# Reading a nanobody interface on a CHAD domain protein

The starting design is a nanobody (VHH) modelled against a mostly helical site on a CHAD domain-containing protein from Herbaspirillum. All structures and binding effects here are computed predictions, not measurements.

Target sequence: MERRRALLDSLVALKGAHEQATVVLSGIMIDAVRASKGSGAVPQVKAMRAYRKAIKTLKIQCLQVEMVLAELDKPGLPE

Starting nanobody: QVQLVESGGGLVQAGDSLRLSCAASGRTFGLEAMGWFRQALGKEREFVAVIISAYDRTYYTDSVKGRFTISRDNAKNTVYLQMNSLKPEDTAVYYCARIPELYLKDGKIKVADPYWGQGTQVTVSS

This is the structural model for those sequences.
């Protein structure tokens, strides 16, 4: 019971990290498209730094899910 | 689940200012882009403003540029919409939203899979 809740919690966190990365890239792409048409400035360097941070968080959350799944595969643990 | 609670709406005169607040509580993952939409009677809900908190990037619909300002207090998980120089055309229910994705369609900013608050009424009389 508690271990299945831990899996769900870890997947929710992974989904949140994915959404963070997605929305930062969205802003970069919007600004890039507008700049390519002369309708705005190029994306800011700090946007790419924010994207790198988001990717780092996403990798950490992937590892967390892997660790929780590995614990669920151990003999004697409740299903 | 995240809960979004809007406040600050009311009845005002044209030219007045209002500040809307949106407090997020509960599960707070995925609050990296927060925004405001509005729905006038008999019309579709329309985009007003969004902020990407990771680097404070904002976007506004054209009709509010220069009059409305979106901001965020990360410590309080609260997003604000400062509305200045209000016009009768701004009358609507204003919804706070969590926005997982943004994109352009026909030069306009669109959102995917938003999660809405309950809304707060803003009425601007002439």
């Amino acid at each position: 019971m508690e271990r299945r809740r831990a899996l769900l919690d870890s997947l929710v966190a992974l989904k949140g990290a994915h959404e963070q990365a997605t929305v930062v890239l969205s802003g970069i792409m919007i600004d890039a498209v507008r700049a390519s048409k002369g309708s705005g400035a190029v994306p800011q360097v700090k946007a790419m730094r924010a994207y790198r941070k988001a990717i780092k968080t996403l990798k950490i959350q992937c590892l967390q899910v892997e660790m929780v799944l590995a614990e669920l595969d151990k003999p004697g643990l409740p299903e | 689940q995240v809960q979004l609670v809007e406040s600050g709406g009311g009845l005002v005169q044209a030219g007045d200012s209002l500040r809307l607040s949106c407090a997020a509580s509960g599960r707070t993952f995925g609050l990296e882009a927060m925004g405001w939409f509005r729905q006038a009677l008999g019309k579709e809900r329309e985009f007003v403003a969004v902020i990407i908190s990771a680097y404070d990037r904002t976007y506004y619909t054209d009709s509010v540029k220069g009059r409305f300002t979106i901001s965020r207090d990360n410590a309080k998980n609260t997003v604000y919409l400062q509305m200045n120089s209000l016009k009768p055309e701004d009358t609507a229910v204003y919804y706070c939203a969590r926005i997982p994705e943004l994109y352009l369609k026909d030069g306009k900013i669109k959102v995917a899979d938003p999660y809405w608050g309950q809304g707060t009424q803003v009425t601007v009389s002439s």

Numbering is sequential along each chain, not by an antibody scheme. Residues belong to the nanobody unless marked as the target's.

CDR1 lies along the target helix from V12 to V23. In CDR2, Y55 rests on target K46, A47 and A50, while R57 and Y59 engage target D31. CDR3 follows the target from E19 to R34. Each trial alters the parent, the best design so far.

## R27->M, R57->N

Problem: Are R27->M and R57->N likely to gain or lose affinity?

Solution: They are likely to lose a great deal. In the parent, R27 touches target V12 and R57 forms a salt bridge with target D31, which neutral asparagine cannot do. The variant has no reliable modelled placement, so new contacts are unknown.

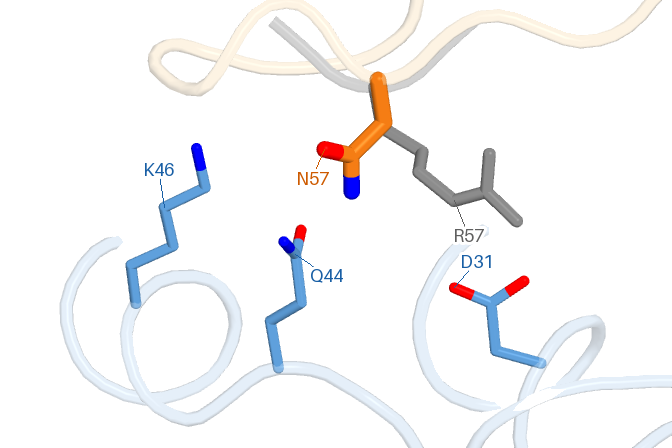
R57->N (old side chain gray, new orange) is overlaid on the parent's pose near target D31, Q44 and K46 (blue). These views use one predicted model apiece and draw its polar contacts as dashes; the text follows the consensus of the predictions, so the two can differ.

## G30->I, Y55->D, R98->Q

Problem: What follows from G30->I, Y55->D and R98->Q?

Solution: Decline, predicted to be steep. G30 only grazes the target, but the other changes remove the Y55 ring and R98's salt bridge to target E19. Either might matter, though the model cannot settle on a pose.

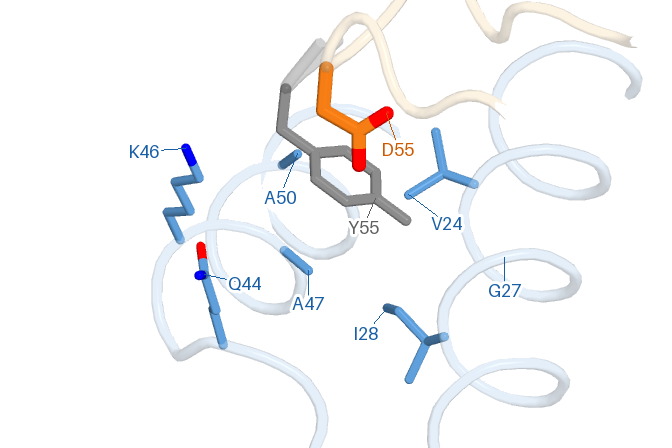
Y55->D is shown with target V24, K46, A47 and A50.

## E32->Y, P100->H, L102->M

Problem: After E32->Y, P100->H and L102->M, how well does the nanobody bind?

Solution: Better than before, the model predicts. E32 lies against target Q20 and V23, whereas Y32 packs against and hydrogen-bonds to target E19, plausibly a better neighbour for tyrosine than for another acid. H100 keeps proline's contact with target E19 and adds a backbone hydrogen bond to target V23. M102 keeps its backbone bond to target S26 and shifts its packing from target V23 to S26 and I30. All three carry forward.

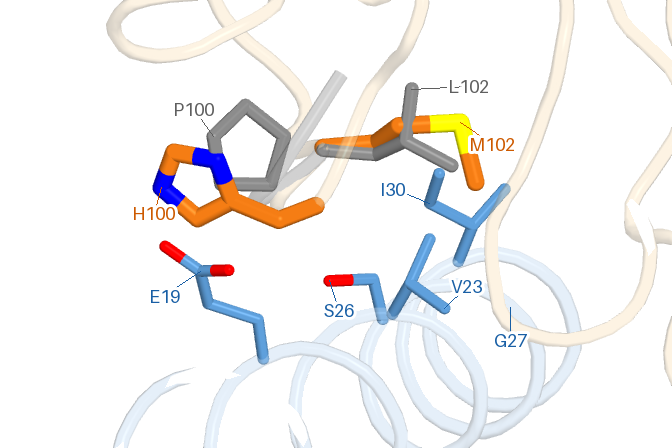
L102->M and P100->H appear with target E19, V23, S26 and I30.

## L31->N, G107->D

Problem: Should L31->N and G107->D raise or lower affinity?

Solution: They are predicted to raise it. N31 adds a backbone hydrogen bond to leucine's contact with target Q20. In CDR3, G107 only brushes target R34, but D107 makes a backbone hydrogen bond and a salt bridge with it, pairing opposite charges. Both changes join the parent.

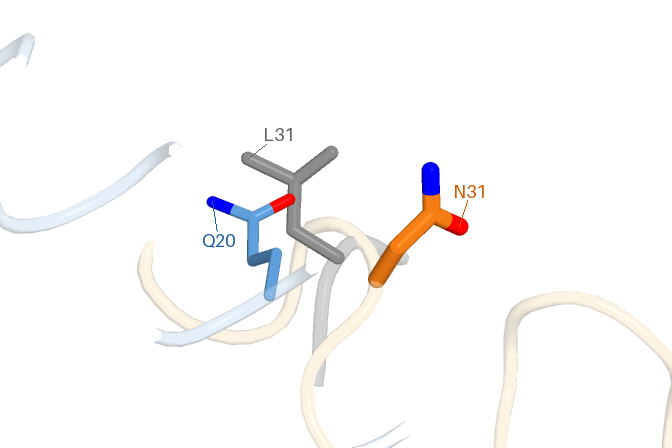
L31->N is shown beside target Q20.

## Y32->L, Y59->I, I99->M

Problem: Which word sums up Y32->L, Y59->I and I99->M?

Solution: Decline, as computed. L32 gains a backbone bond to target Q20 but has no hydroxyl for target E19. I59 gives up tyrosine's hydrogen bonds to target G27 and D31, while position 99 stays marginal. D107 also leaves target R34 for K37. The lost polar contacts are a plausible cause.

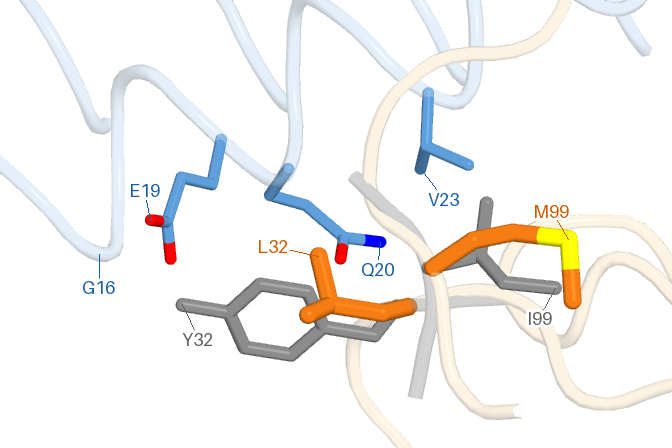
Y32->L and I99->M appear with target E19, Q20 and V23.

## S53->L, E101->T, K105->E

Problem: How well does it bind after S53->L, E101->T and K105->E?

Solution: Probably better, by the prediction. Positions 53 and 105 make no lasting target contact before or after, and T101 touches target T22 more lightly than E101 does. The contacts do not explain the gain. All three are kept.

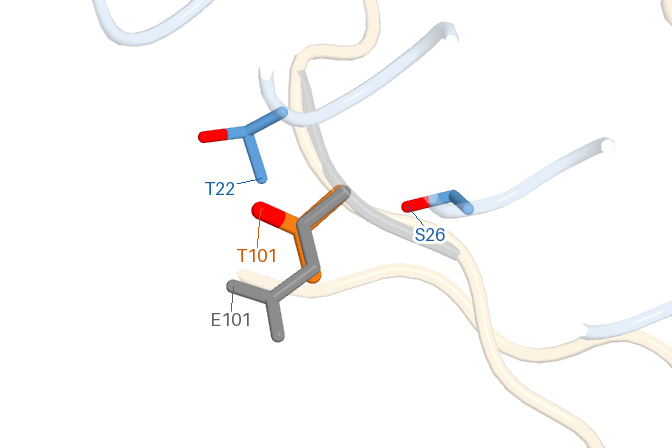
E101->T is shown near target T22 and S26.

## Y32->R, A54->L, I109->G

Problem: Is affinity likely to rise or fall with Y32->R, A54->L and I109->G?

Solution: It is expected to fall sharply, and no trustworthy pose emerges. The changes replace the ring on target E19, add bulk near target V24 and A50, and remove the side chain against target I30. Crowding or lost packing could be responsible.

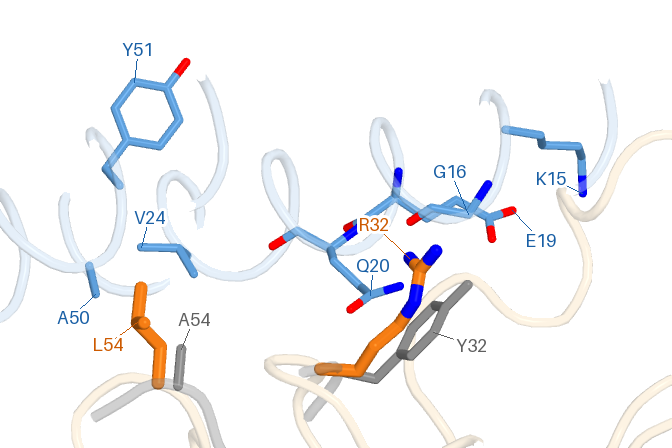
Y32->R and A54->L are overlaid on the parent's pose near target E19, Q20, V24 and A50.

## Y32->L, Y55->D, H100->P

Problem: What do Y32->L, Y55->D and H100->P bring?

Solution: Decline, and a large one in the model. L32 loses steady contact with the target. D55 keeps the backbone bond to target K46 but packs only on A47, probably too small and polar for this patch. P100, lacking a backbone NH, loses the bond to target V23. D107 releases target R34 too.

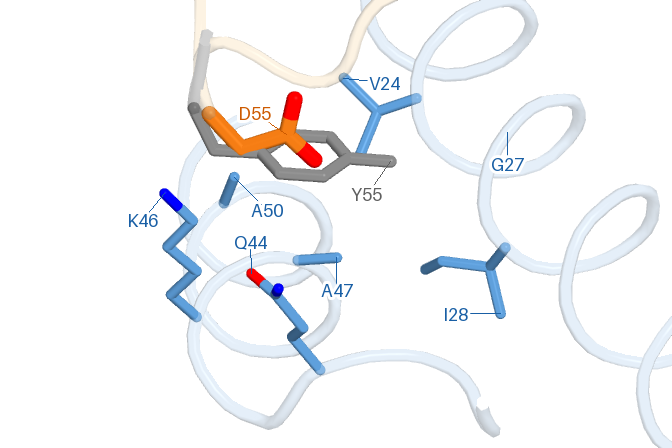
Y55->D appears among target V24, K46, A47 and A50.

## Y55->V, R57->N, L104->I

Problem: After Y55->V, R57->N and L104->I, how does binding compare?

Solution: It is predicted to be much weaker. V55 no longer reaches target V24 or A50. N57 trades the salt bridge with target D31 for a hydrogen bond to Q44. I104 retains target V33 but loses I30 and R34, suggesting that side-chain shape matters there.

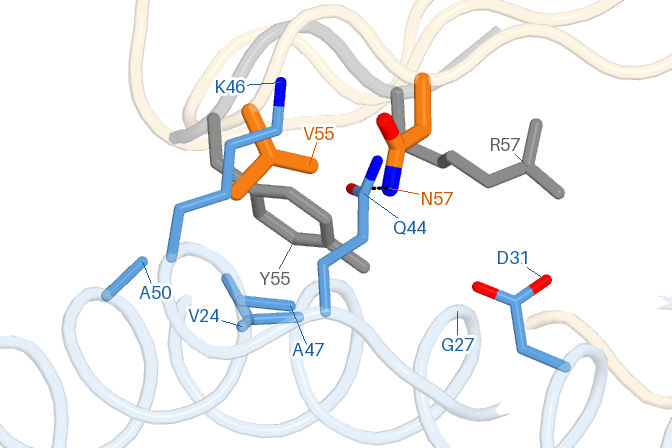
Y55->V and R57->N are shown with target V24, D31, Q44 and K46.

## A33->P, Y55->F, D107->E

Problem: Do A33->P, Y55->F and D107->E stand to gain or lose affinity?

Solution: A large loss is predicted. P33 sits more firmly on target V23, and F55 keeps most of tyrosine's contacts. However, the longer E107 pairs with target K37 instead of R34, and the backbone bonds from N31 and H100 disappear. The cost may be spread across the loops.

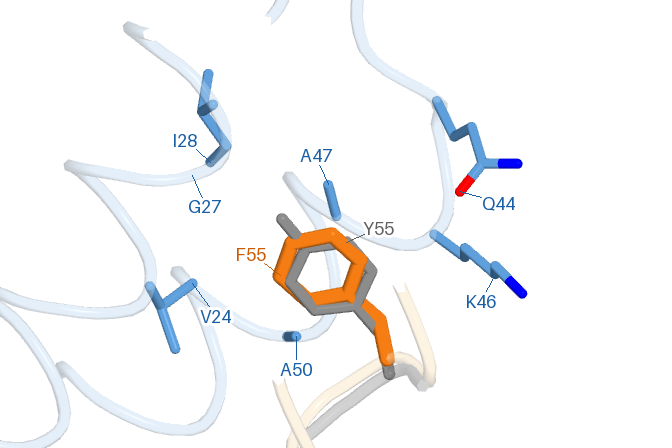
Y55->F appears with target V24, K46, A47 and A50.

## G30->D, D107->N

Problem: What verdict describes the effect of G30->D and D107->N?

Solution: Decline, according to the model. D30, like glycine, only skims target Q20. N107 still hydrogen-bonds to target R34 but cannot form the salt bridge, which suggests that the charge helps. N31's backbone bond to target Q20 is also lost, so the cause is uncertain.

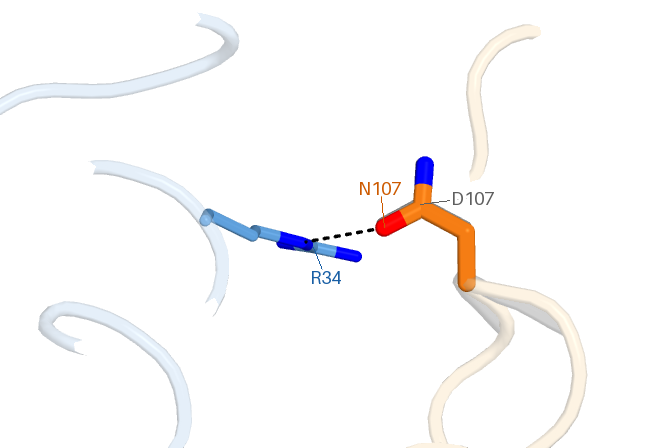
D107->N is shown beside target R34.

## Y32->H, Y55->W

Problem: With Y32->H and Y55->W, how well does the nanobody bind?

Solution: Far less well, in prediction. The shorter H32 loses the hydrogen bond to target E19 and most of its packing. W55 covers the same patch as tyrosine but drops the backbone bond to target K46. Although R98 regains its salt bridge to target E19, another aromatic ring at both positions seems insufficient.

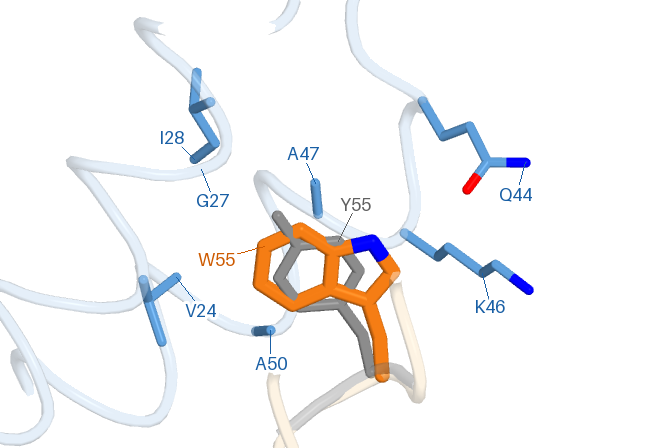
Y55->W appears with target V24, K46, A47 and A50.

## R27->E, Y55->P

Problem: Will R27->E and Y55->P tend to gain or lose affinity?

Solution: They are expected to lose heavily. Neither R27 nor E27 holds a steady target contact. P55 loses target V24 and the backbone bond to K46, perhaps because proline constrains the loop. Farther away, Y32 lets go of target E19.

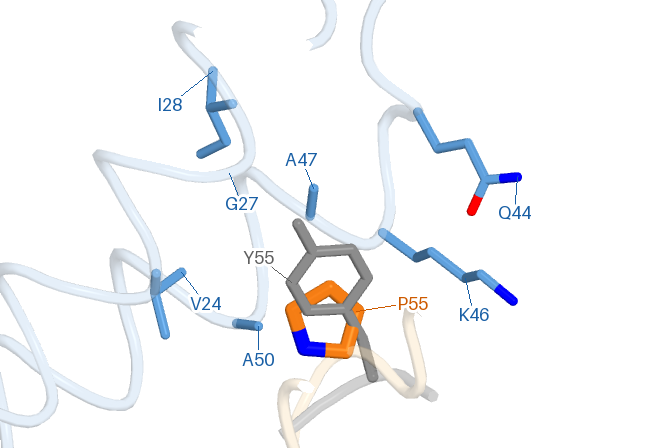
Y55->P is shown among target V24, K46, A47 and A50.

## N31->R, Y59->G, H100->Y

Problem: What comes of N31->R, Y59->G and H100->Y?

Solution: Decline, computed to be severe. Glycine removes the ring and hydroxyl that engage target G27, I30 and D31. The other changes enlarge residues whose backbones bond to target Q20 and V23. Without a dependable pose, their effects remain guesses.

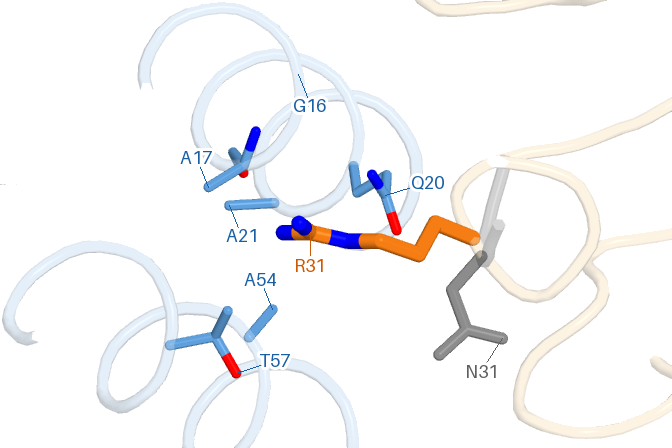
N31->R is overlaid on the parent's pose near target G16, A17, Q20 and A21.

## G30->F, Y55->F, Y59->W

Problem: After G30->F, Y55->F and Y59->W, how does binding fare?

Solution: It is predicted to weaken. F30 stays peripheral, and F55 preserves tyrosine's contacts. W59 still hydrogen-bonds to target D31 but loses the bond to the backbone of target G27. N31 and Y32 also loosen from target Q20, hinting that added bulk disturbs the fit.

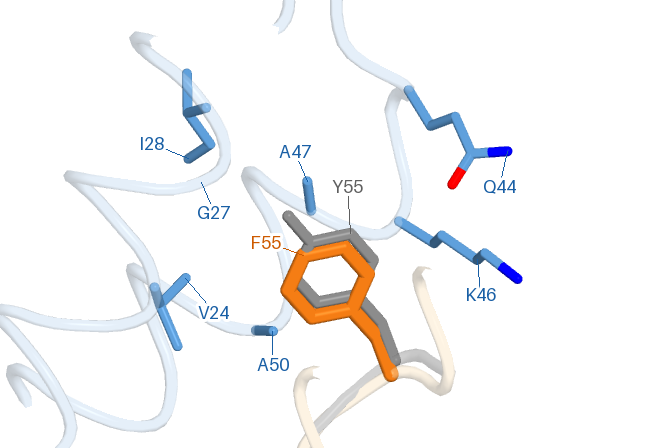
Y55->F is drawn with target V24, K46, A47 and A50.

## I52->M, T101->R, M102->K

Problem: Are I52->M, T101->R and M102->K likely to gain or lose affinity?

Solution: They are likely to lose substantially, and the model cannot place the variant with confidence. I52 and T101 touch the target only lightly, but M102 lies against target S26 and I30. Two new positive charges along this partly nonpolar stretch may be poorly accommodated.

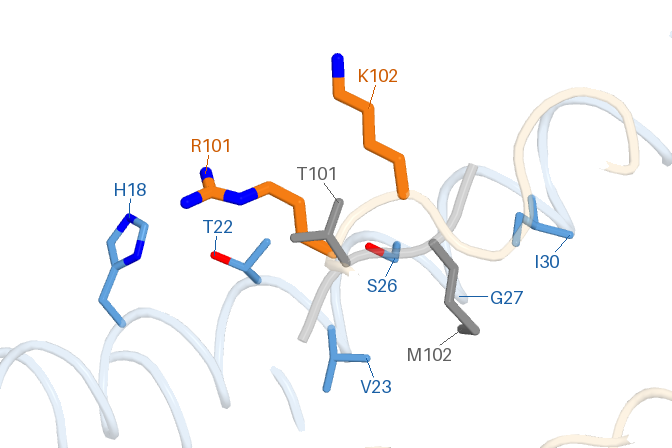
T101->R and M102->K are overlaid on the parent's pose near target T22, V23, S26 and I30.

## What the target wants from a binder

The best design comes from the sixth trial and carries L31->N, E32->Y, S53->L, P100->H, E101->T, L102->M, K105->E and G107->D. It is predicted to bind far better than the start, with a confidently modelled interface.

Final nanobody: QVQLVESGGGLVQAGDSLRLSCAASGRTFGNYAMGWFRQALGKEREFVAVIILAYDRTYYTDSVKGRFTISRDNAKNTVYLQMNSLKPEDTAVYYCARIHTMYLEDDKIKVADPYWGQGTQVTVSS

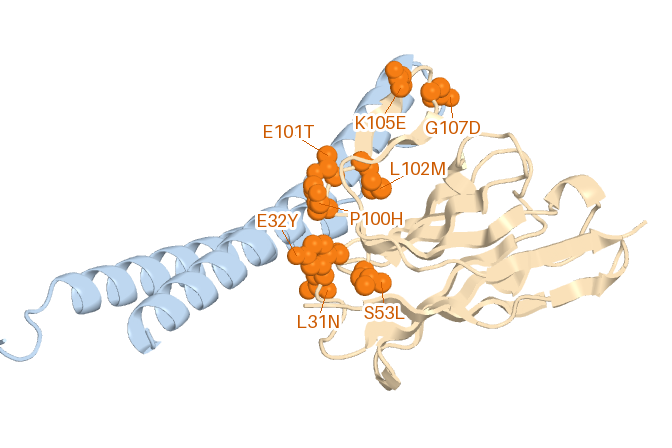
The final complex shows the target in pale blue, the nanobody in pale orange and the changed side chains as orange spheres.

Every trial combines changes, so preferences at single positions are inferences. The predictions favor three tyrosines: Y32 bonding to target E19, Y55 covering target V24, K46, A47 and A50, and Y59 bonding to target G27 and D31. They also favor complementary charges, with R57 opposite target D31 and D107 opposite target R34.

Nonpolar M102, L104 and I109 gather around target I30, while N31, Y55, H100, M102 and D107 supply backbone hydrogen bonds. The predictions discourage replacing the tyrosines, even with other aromatics, neutralizing either salt bridge, lengthening D107, or putting positive charges at 101 and 102.